A two-helix minibinder for a nitrate/nitrite response regulator

An arginine stands at the start of a helix in the gammaproteobacterial nitrate/nitrite response regulator protein, offering a partner a positive charge, a long aliphatic stem and an accessible backbone. Much of the rest of this target's site is lined with leucines.

Target sequence: MAILLKDMEPEDLLKALQQAAAGEMVLSEALTPVLAASLRANRATSDRDISQLTPRERDILKLIAQGLPNKMIARRLDITESTVKVHVKHMLKKMKLKSRVEAAVWVHQERIF

Starting binder, 69 residues: SILPFFRPAYRYGQLAAQDAEDLGTEEARRNALYFMSIMLRMMRLFLGNREIRRYYRDMRRMYRRVRNQ

Computed backbone of the complex, before any changes:
């Protein structure tokens, strides 16, 4: 399901806000379609294998999917922001993902965790 | 309350803006501007709330920064 953000009907917007107001929405249900619509690239997603990630890369991916910025990820994992950026770069390359946003969408849409 | 929606919306705006800065691609820039523009439009409906006004102000600043790259 793709929602065109500029063409979102008032009913769809109200529905997303009602779900968020009900407190059942953390990040995935209302925001994933919006993030997915912001991604316009064709992507081959069917052969990604999370087992190719190191445990640290997997931890990084989990936190990216939660929307945490580099500083919070670094604090959470007790490493530097520079090290976070390196792990992110390697993780994106291994998963053939072009961005942190695409990674978050992939995790939520495929229910990776 | 709709605040639980806009806190994650702000975080994902930050994520997209980080991609625009770190990757430097036109695709990442356009995606960030597109996502943030939608969130800003939604936030404008709730500017009576002080916390949402703060998110709106901060995201507007991020939006302009990415646009001007």
């Amino acid at each position: 399901m793709a929602i065109l953000l500029k063409d979102m009907e008032p009913e769809d917007l109200l529905k997303a806000l009602q779900q968020a107001a009900a407190g059942e929405m953390v990040l995935s249900e209302a925001l994933t379609p919006v993030l997915a619509a912001s991604l316009r690239a064709n992507r081959a997603t069917s052969d990604r294998d999370i087992s190719q990630l190191t445990p640290r890369e997997r931890d990084i991916l989990k936190l990216i999917a939660q929307g945490l910025p580099n500083k919070m990820i670094a604090r959470r994992l007790d490493i530097t922001e520079s090290t976070v950026k390196v792990h992110v770069k390697h993780m994106l390359k291994k998963m053939k993902l072009k961005s942190r946003v695409e990674a978050a969408v992939w995790v939520h849409q495929e229910r990776i965790f | 309350s709709i605040l639980p929606f806009f806190r994650p919306a702000y975080r994902y705006g930050q994520l997209a803006a980080q991609d625009a800065e770190d990757l430097g691609t036109e695709e990442a820039r356009r995606n960030a501007l597109y996502f943030m523009s939608i969130m800003l439009r939604m936030m404008r409906l709730f500017l009576g709330n002080r916390e949402i006004r703060r998110y709106y102000r901060d995201m507007r600043r991020m939006y302009r920064r990415v646009r001007n790259q």

Every structure and effect described here is computed, resting on how a model judges the predicted interface rather than on measurement.

That arginine is the target's R100. At the outset, the binder's first helix runs from F5, against target L17 and L31, to D19 and D22, beside R100. Its second helix meets target residues including L5, L13 and L35. Each mutant is made from, and compared with, the best design so far, called the template.

The substitution Q18→W is predicted to be unfavorable for binding. In the first helix, Q18 rests against the target's N70, whereas the tryptophan mutant cannot be placed reliably. A bulky indole may suit this polar spot less well than a slim amide. The starting design remains the template.

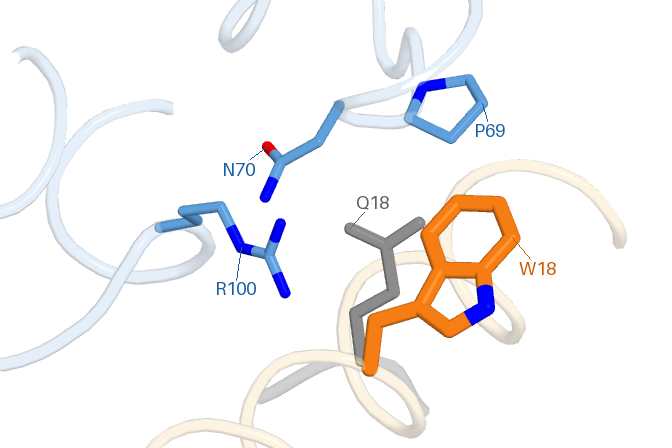
Q18→W, with the old side chain in gray, the new one in orange and target P69, N70 and R100 in blue. Dashes in these pictures mark polar contacts in a single prediction; the discussion ignores those that don't recur across predictions.

With P8→T and F46→Y, the binder is expected to bind the target more readily. Threonine keeps proline's contact with target L31, and in the second helix tyrosine reaches target L14, where phenylalanine had no lasting partner. Removing a proline may regularize the first helix, and the tyrosine may extend the interface, but their contributions cannot be separated. This mutant becomes the template.

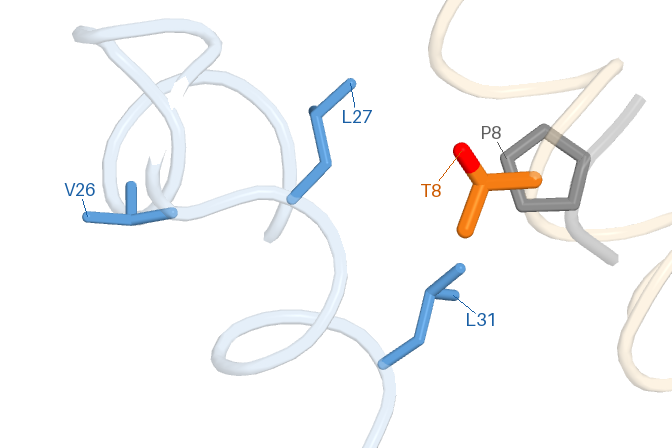
P8→T beside target V26, L27 and L31.

My read on the prediction for Y12→Q with D22→Q is probably a large loss in affinity. Binder Y12 lies against target L31, L35 and G67 and hydrogen-bonds to H108 and the A65 backbone, while binder D22 forms salt bridges with target K85 and R100. The mutant has no dependable placement, plausibly because glutamine supplies neither the ring nor the charge. Neither substitution is kept.

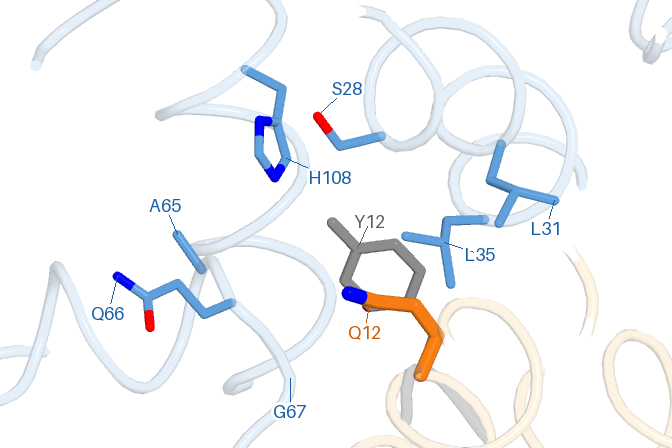
Y12→Q, overlaid on the template's pose, among target L31, L35, A65, G67 and H108.

Compared with the template, the binder carrying D22→W and Y46→F shows a loss of predicted affinity. Tryptophan trades the salt bridges to target K85 and R100 for a nonpolar contact with target V88. Position 46 touches target L14 with or without its hydroxyl, so the missing charge is the more visible explanation, though it is not isolated. The template stands.

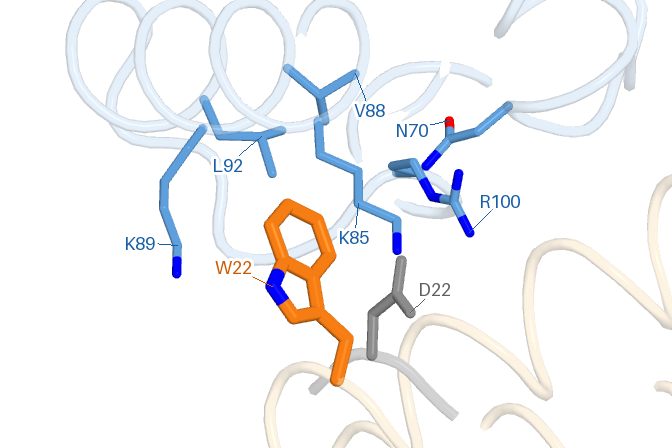
D22→W near target K85, V88 and R100.

Together, D19→L and D22→Y are computed to be strongly unfavorable for binding. Binder D19 forms a salt bridge with target R100 and hydrogen-bonds to the backbone of R100 and V101. Carboxylates suit the start of a helix, where backbone NH groups lack partners. Leucine cannot fill that role, and tyrosine removes the neighboring charge, which may be why no convincing complex emerges. Both are dropped.

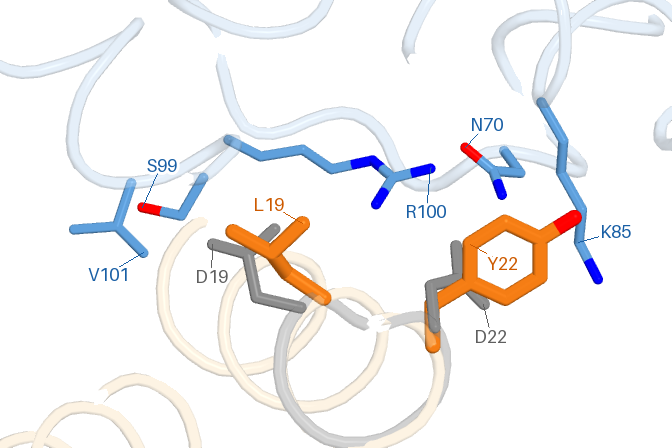
D19→L and D22→Y, overlaid on the template's pose, with target K85, S99, R100 and V101.

Given L23→F and F35→Y, the binder is predicted to engage the target more readily. Position 23 stays against target S99, now with a broader side chain, and position 35 moves from target V34 and L35 to L5. The whole binder shifts, bringing its I2 onto target A21 and L27 while its Y12 gives up some contacts. The gain may belong to this new seating as much as to either ring. Both substitutions enter the template.

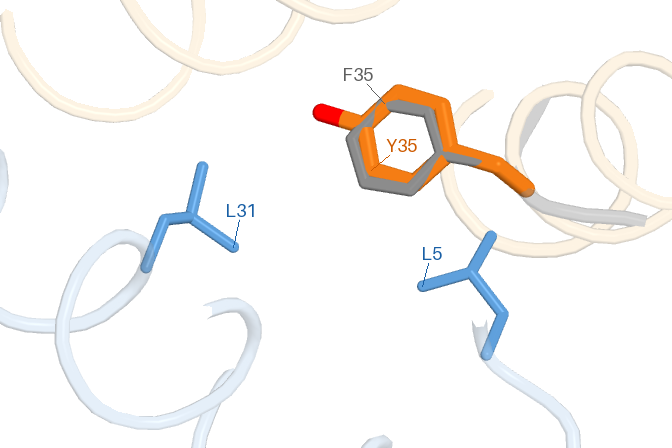
F35→Y with target L5 and L31, the earlier binder superimposed on the new pose.

For L15→Q with I38→V, the modelling points to a probable large drop in affinity. Binder L15 nestles among target I64, G67, R100 and V101, and binder I38 touches target L13 and L14. The mutant's position is uncertain. A polar amide among those carbon-rich surfaces is a likely cost, although shortening residue 38 could also matter. The template is unchanged.

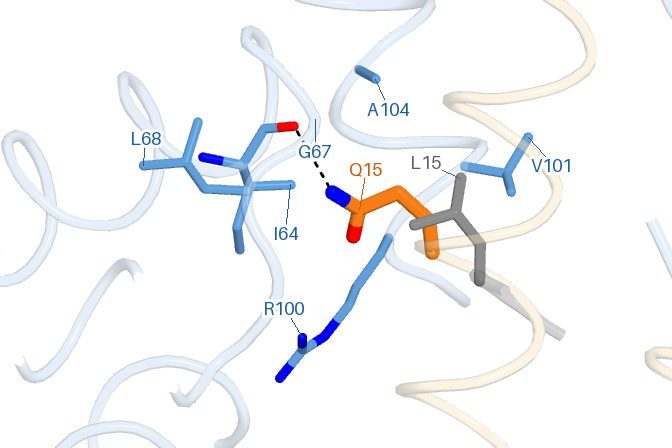
L15→Q among target I64, G67, R100 and V101.

Relative to the template, the mutant with P4→A and F23→L shows lower computed affinity. Position 4 only grazes the target in either form, and leucine still meets target S99. However, the binder moves, and its I2 leaves target A21 and L27. This fits the idea that a ring at 23 helps seat the binder, without excluding a role for the proline. Neither substitution is retained.

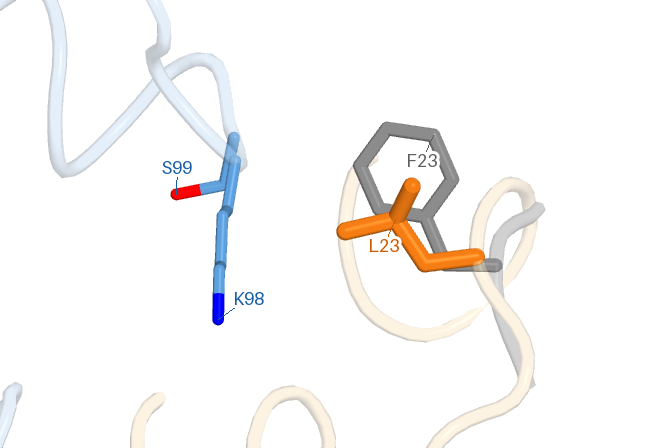
F23→L beside target K98 and S99, the earlier binder superimposed on the new pose.

The pair Q14→Y and L15→H is predicted to be highly unfavorable for binding. Binder Q14 only skims target G67 and P69, whereas L15 fills the patch around target I64 and V101. No trustworthy arrangement is found for the mutant. Histidine, like glutamine before it, is more polar than leucine, suggesting that this patch prefers hydrocarbon, though each came with a second substitution. The template stays.

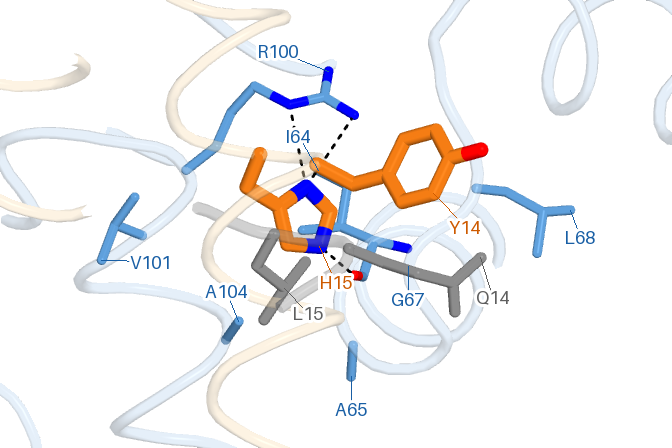
L15→H and Q14→Y near target I64, G67, R100 and V101.

With Q14→M and Y34→L, the binder is expected to bind less readily. In the second helix, Y34 lies on target L5 and P10 and hydrogen-bonds to the target's M8 backbone. Neither new side chain holds a contact, and the binder slips, losing hydrogen bonds to target Q66 and T32. Losing the tyrosine's reach and polar tip is a plausible cause. The mutant is set aside.

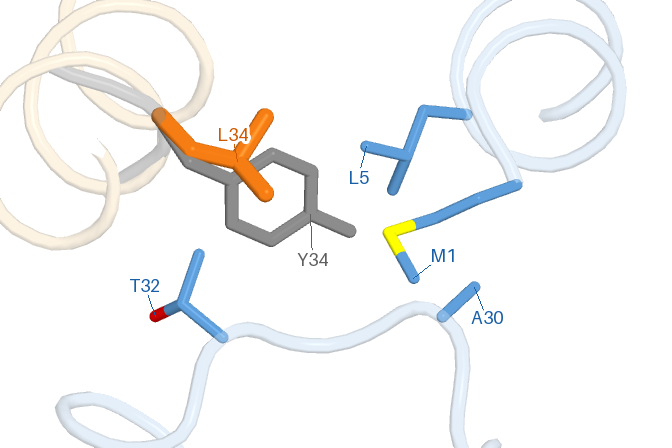
Y34→L with target L5, A30 and T32, the earlier binder superimposed on the new pose.

I read the prediction for S1→E as a probable loss in affinity. This residue precedes the binder's first helix and hardly reaches target L27, whether as serine or glutamate. The contacts do not explain the result, and the template keeps S1.

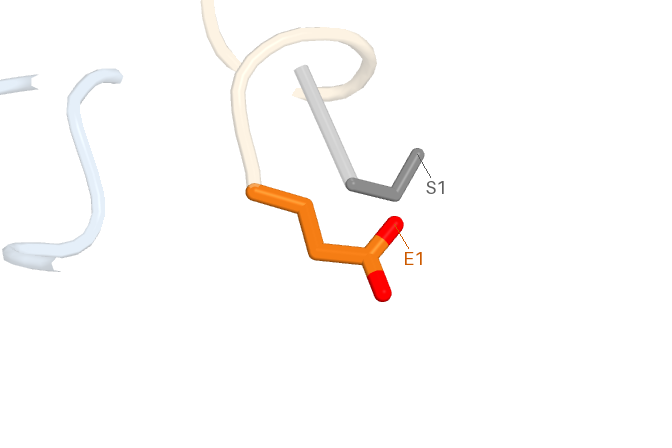
S1→E, with no target residue near enough to be drawn.

Against the template, the binder bearing P4→R and T8→Q shows a loss of modelled affinity. Binder T8 sits on target L31 and P4 brushes target S28, but neither replacement finds a consistent partner. The binder also moves, losing hydrogen bonds to target T32 and M8. Long polar side chains may fit this stretch less well than compact ones. Neither is carried forward.

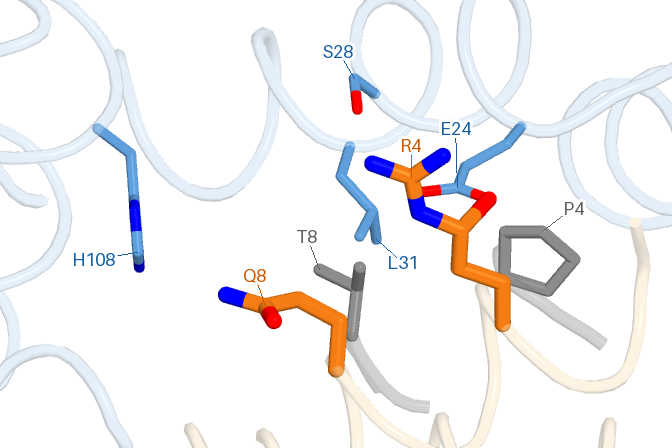
T8→Q and P4→R near target E24, S28, L31 and H108.

On its own, Q14→R is predicted to be favorable for binding. Where glutamine made only glancing contact, arginine hydrogen-bonds to the backbone of target G67 and lies along P69. Its length and hydrogen-bond donors appear to suit this target loop, enough to outweigh the contacts lost between binder R11 and target Q66, and between binder I2 and target A21. R14 joins the template.

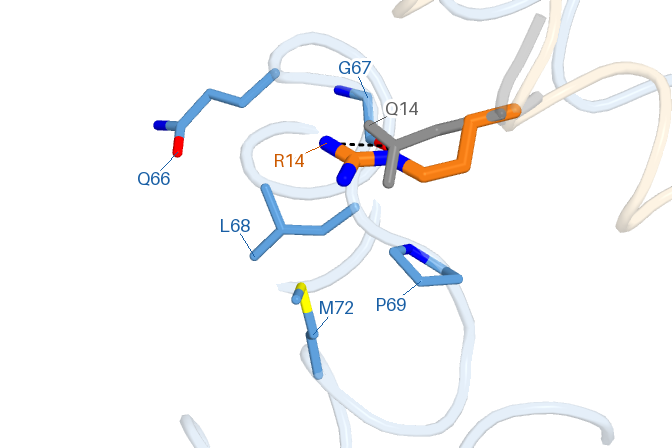
Q14→R beside target Q66, G67, L68 and P69.

After I2→W and P4→K, the binder is modelled as binding less readily. Isoleucine scarcely meets target L27, while tryptophan reaches target L5 and L13; position 4 stays out of contact. The binder repositions, pulling its F5 off target L27 and L31 and breaking the hydrogen bond from its Y12 to target T32. The new packing seems to cost more than it earns, and the template holds.

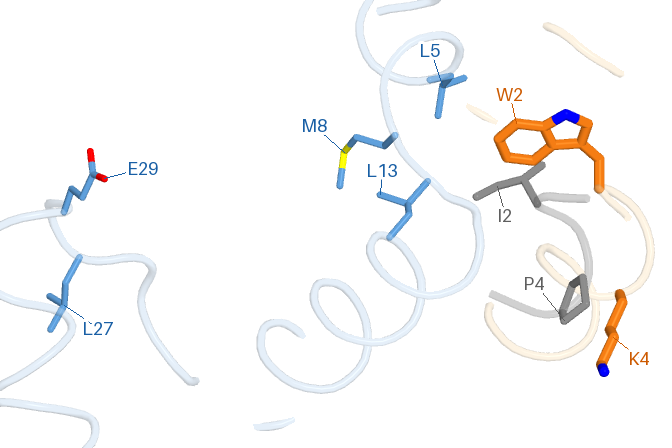
I2→W and P4→K with target L5, M8, L13 and L27.

For R11→L with I38→E, my reading of the model is probably a gain in affinity. Arginine lay against target G67, and leucine only brushes Q66 and G67. Glutamate meets target M8, where isoleucine had by now no stable contact. As the binder resettles, its I2 and F6 reach target L17 and its F5 reaches A16. This added nonpolar packing may explain the gain, which cannot be assigned to either substitution. Both pass into the template.

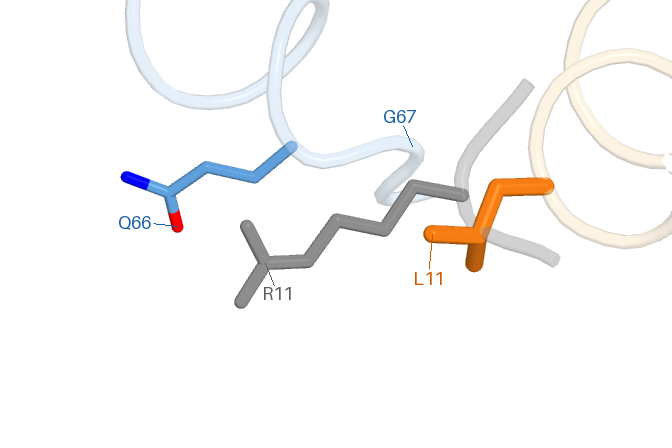
R11→L next to target Q66 and G67.

Compared with the template, the binder carrying F23→W and E27→V shows essentially no change in predicted affinity. The larger ring leaves target S99 for K85, V88 and K89, while valine loses glutamate's contact with target L4. The effects may cancel, or both may be small. The template is retained.

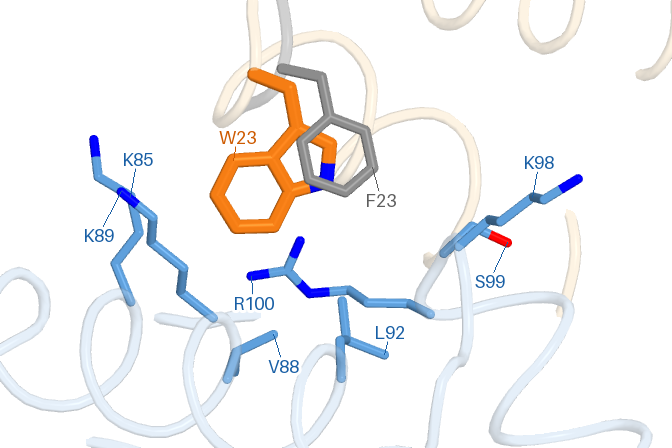
F23→W among target K85, V88, K89 and S99.

Combining P4→I and R14→Y is computed to be very unfavorable for binding. Binder P4 now rests on target L27, and R14 holds the target loop at G67 and P69. The mutant cannot be positioned with confidence. A stiff aromatic side chain probably cannot reproduce arginine's approach to the backbone, though losing the proline may contribute. Both substitutions are discarded.

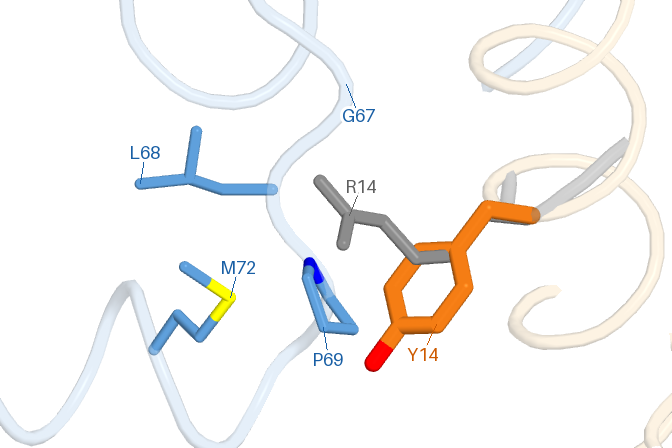
R14→Y, overlaid on the template's pose, beside target G67, L68, P69 and M72.

With T8→S and L11→R, the binder is expected to bind far less readily. Serine lacks threonine's methyl group and only grazes target L31, on which threonine rested. Position 11 stays at the fringe of target Q66 and G67, and binder N31 loses its packing against target L4. These modest differences do not fully explain so large a drop. The template is kept.

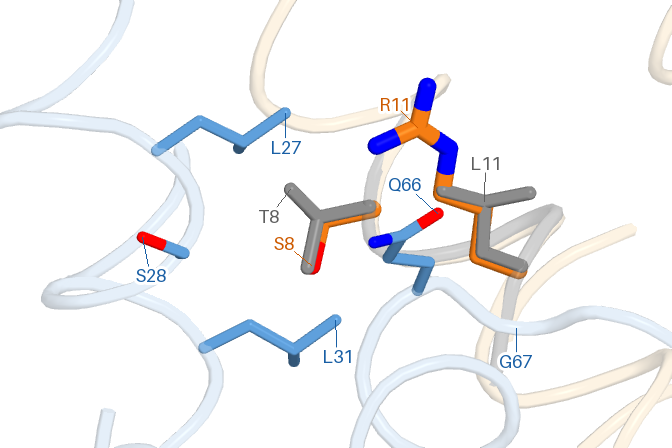
T8→S and L11→R near target L27, S28, L31, Q66 and G67.

The best design overall carries P8→T, R11→L, Q14→R, L23→F, F35→Y, I38→E and F46→Y. Its interface is modelled with confidence, and it is predicted to bind far better than the starting design.

Final sequence: SILPFFRTAYLYGRLAAQDAEDFGTEEARRNALYYMSEMLRMMRLYLGNREIRRYYRDMRRMYRRVRNQ

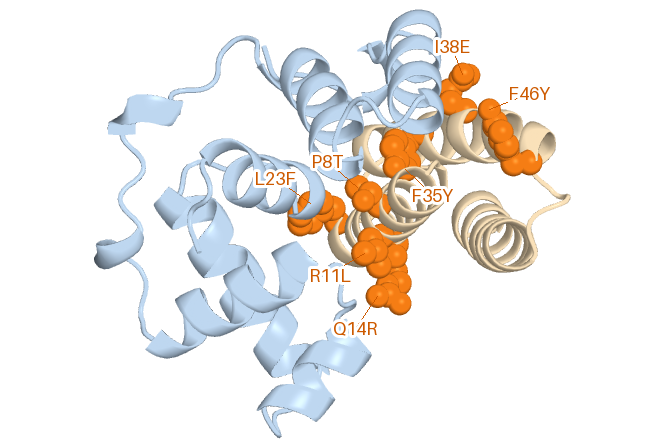
The final complex, with the target in pale blue, the binder in pale orange and side chains that differ from the start as orange spheres.

The predictions favor a binder that meets target R100 with acidic side chains at 19 and 22, the first also engaging the backbone of R100 and V101. Nearby, they favor leucine at 15 against target I64, glutamine over tryptophan at 18 beside target N70, and an aromatic ring at 23. Arginine at 14, bonded to the target's G67 backbone, is the only gain traced to a single substitution; most other preferences are inferred from pairs.

On the leucine-rich side, the favored design sets I2, F5, F6, M42 and Y46 around target L17, and a compact threonine at 8 on target L31. Tyrosines at 12 and 34 combine packing with hydrogen bonds to target T32 and the M8 backbone, respectively. The predictions discourage removing the acids at 19 and 22, putting polar groups at 15, giving up the rings at 12 and 34, and adding bulk near the binder's N terminus that displaces existing contacts.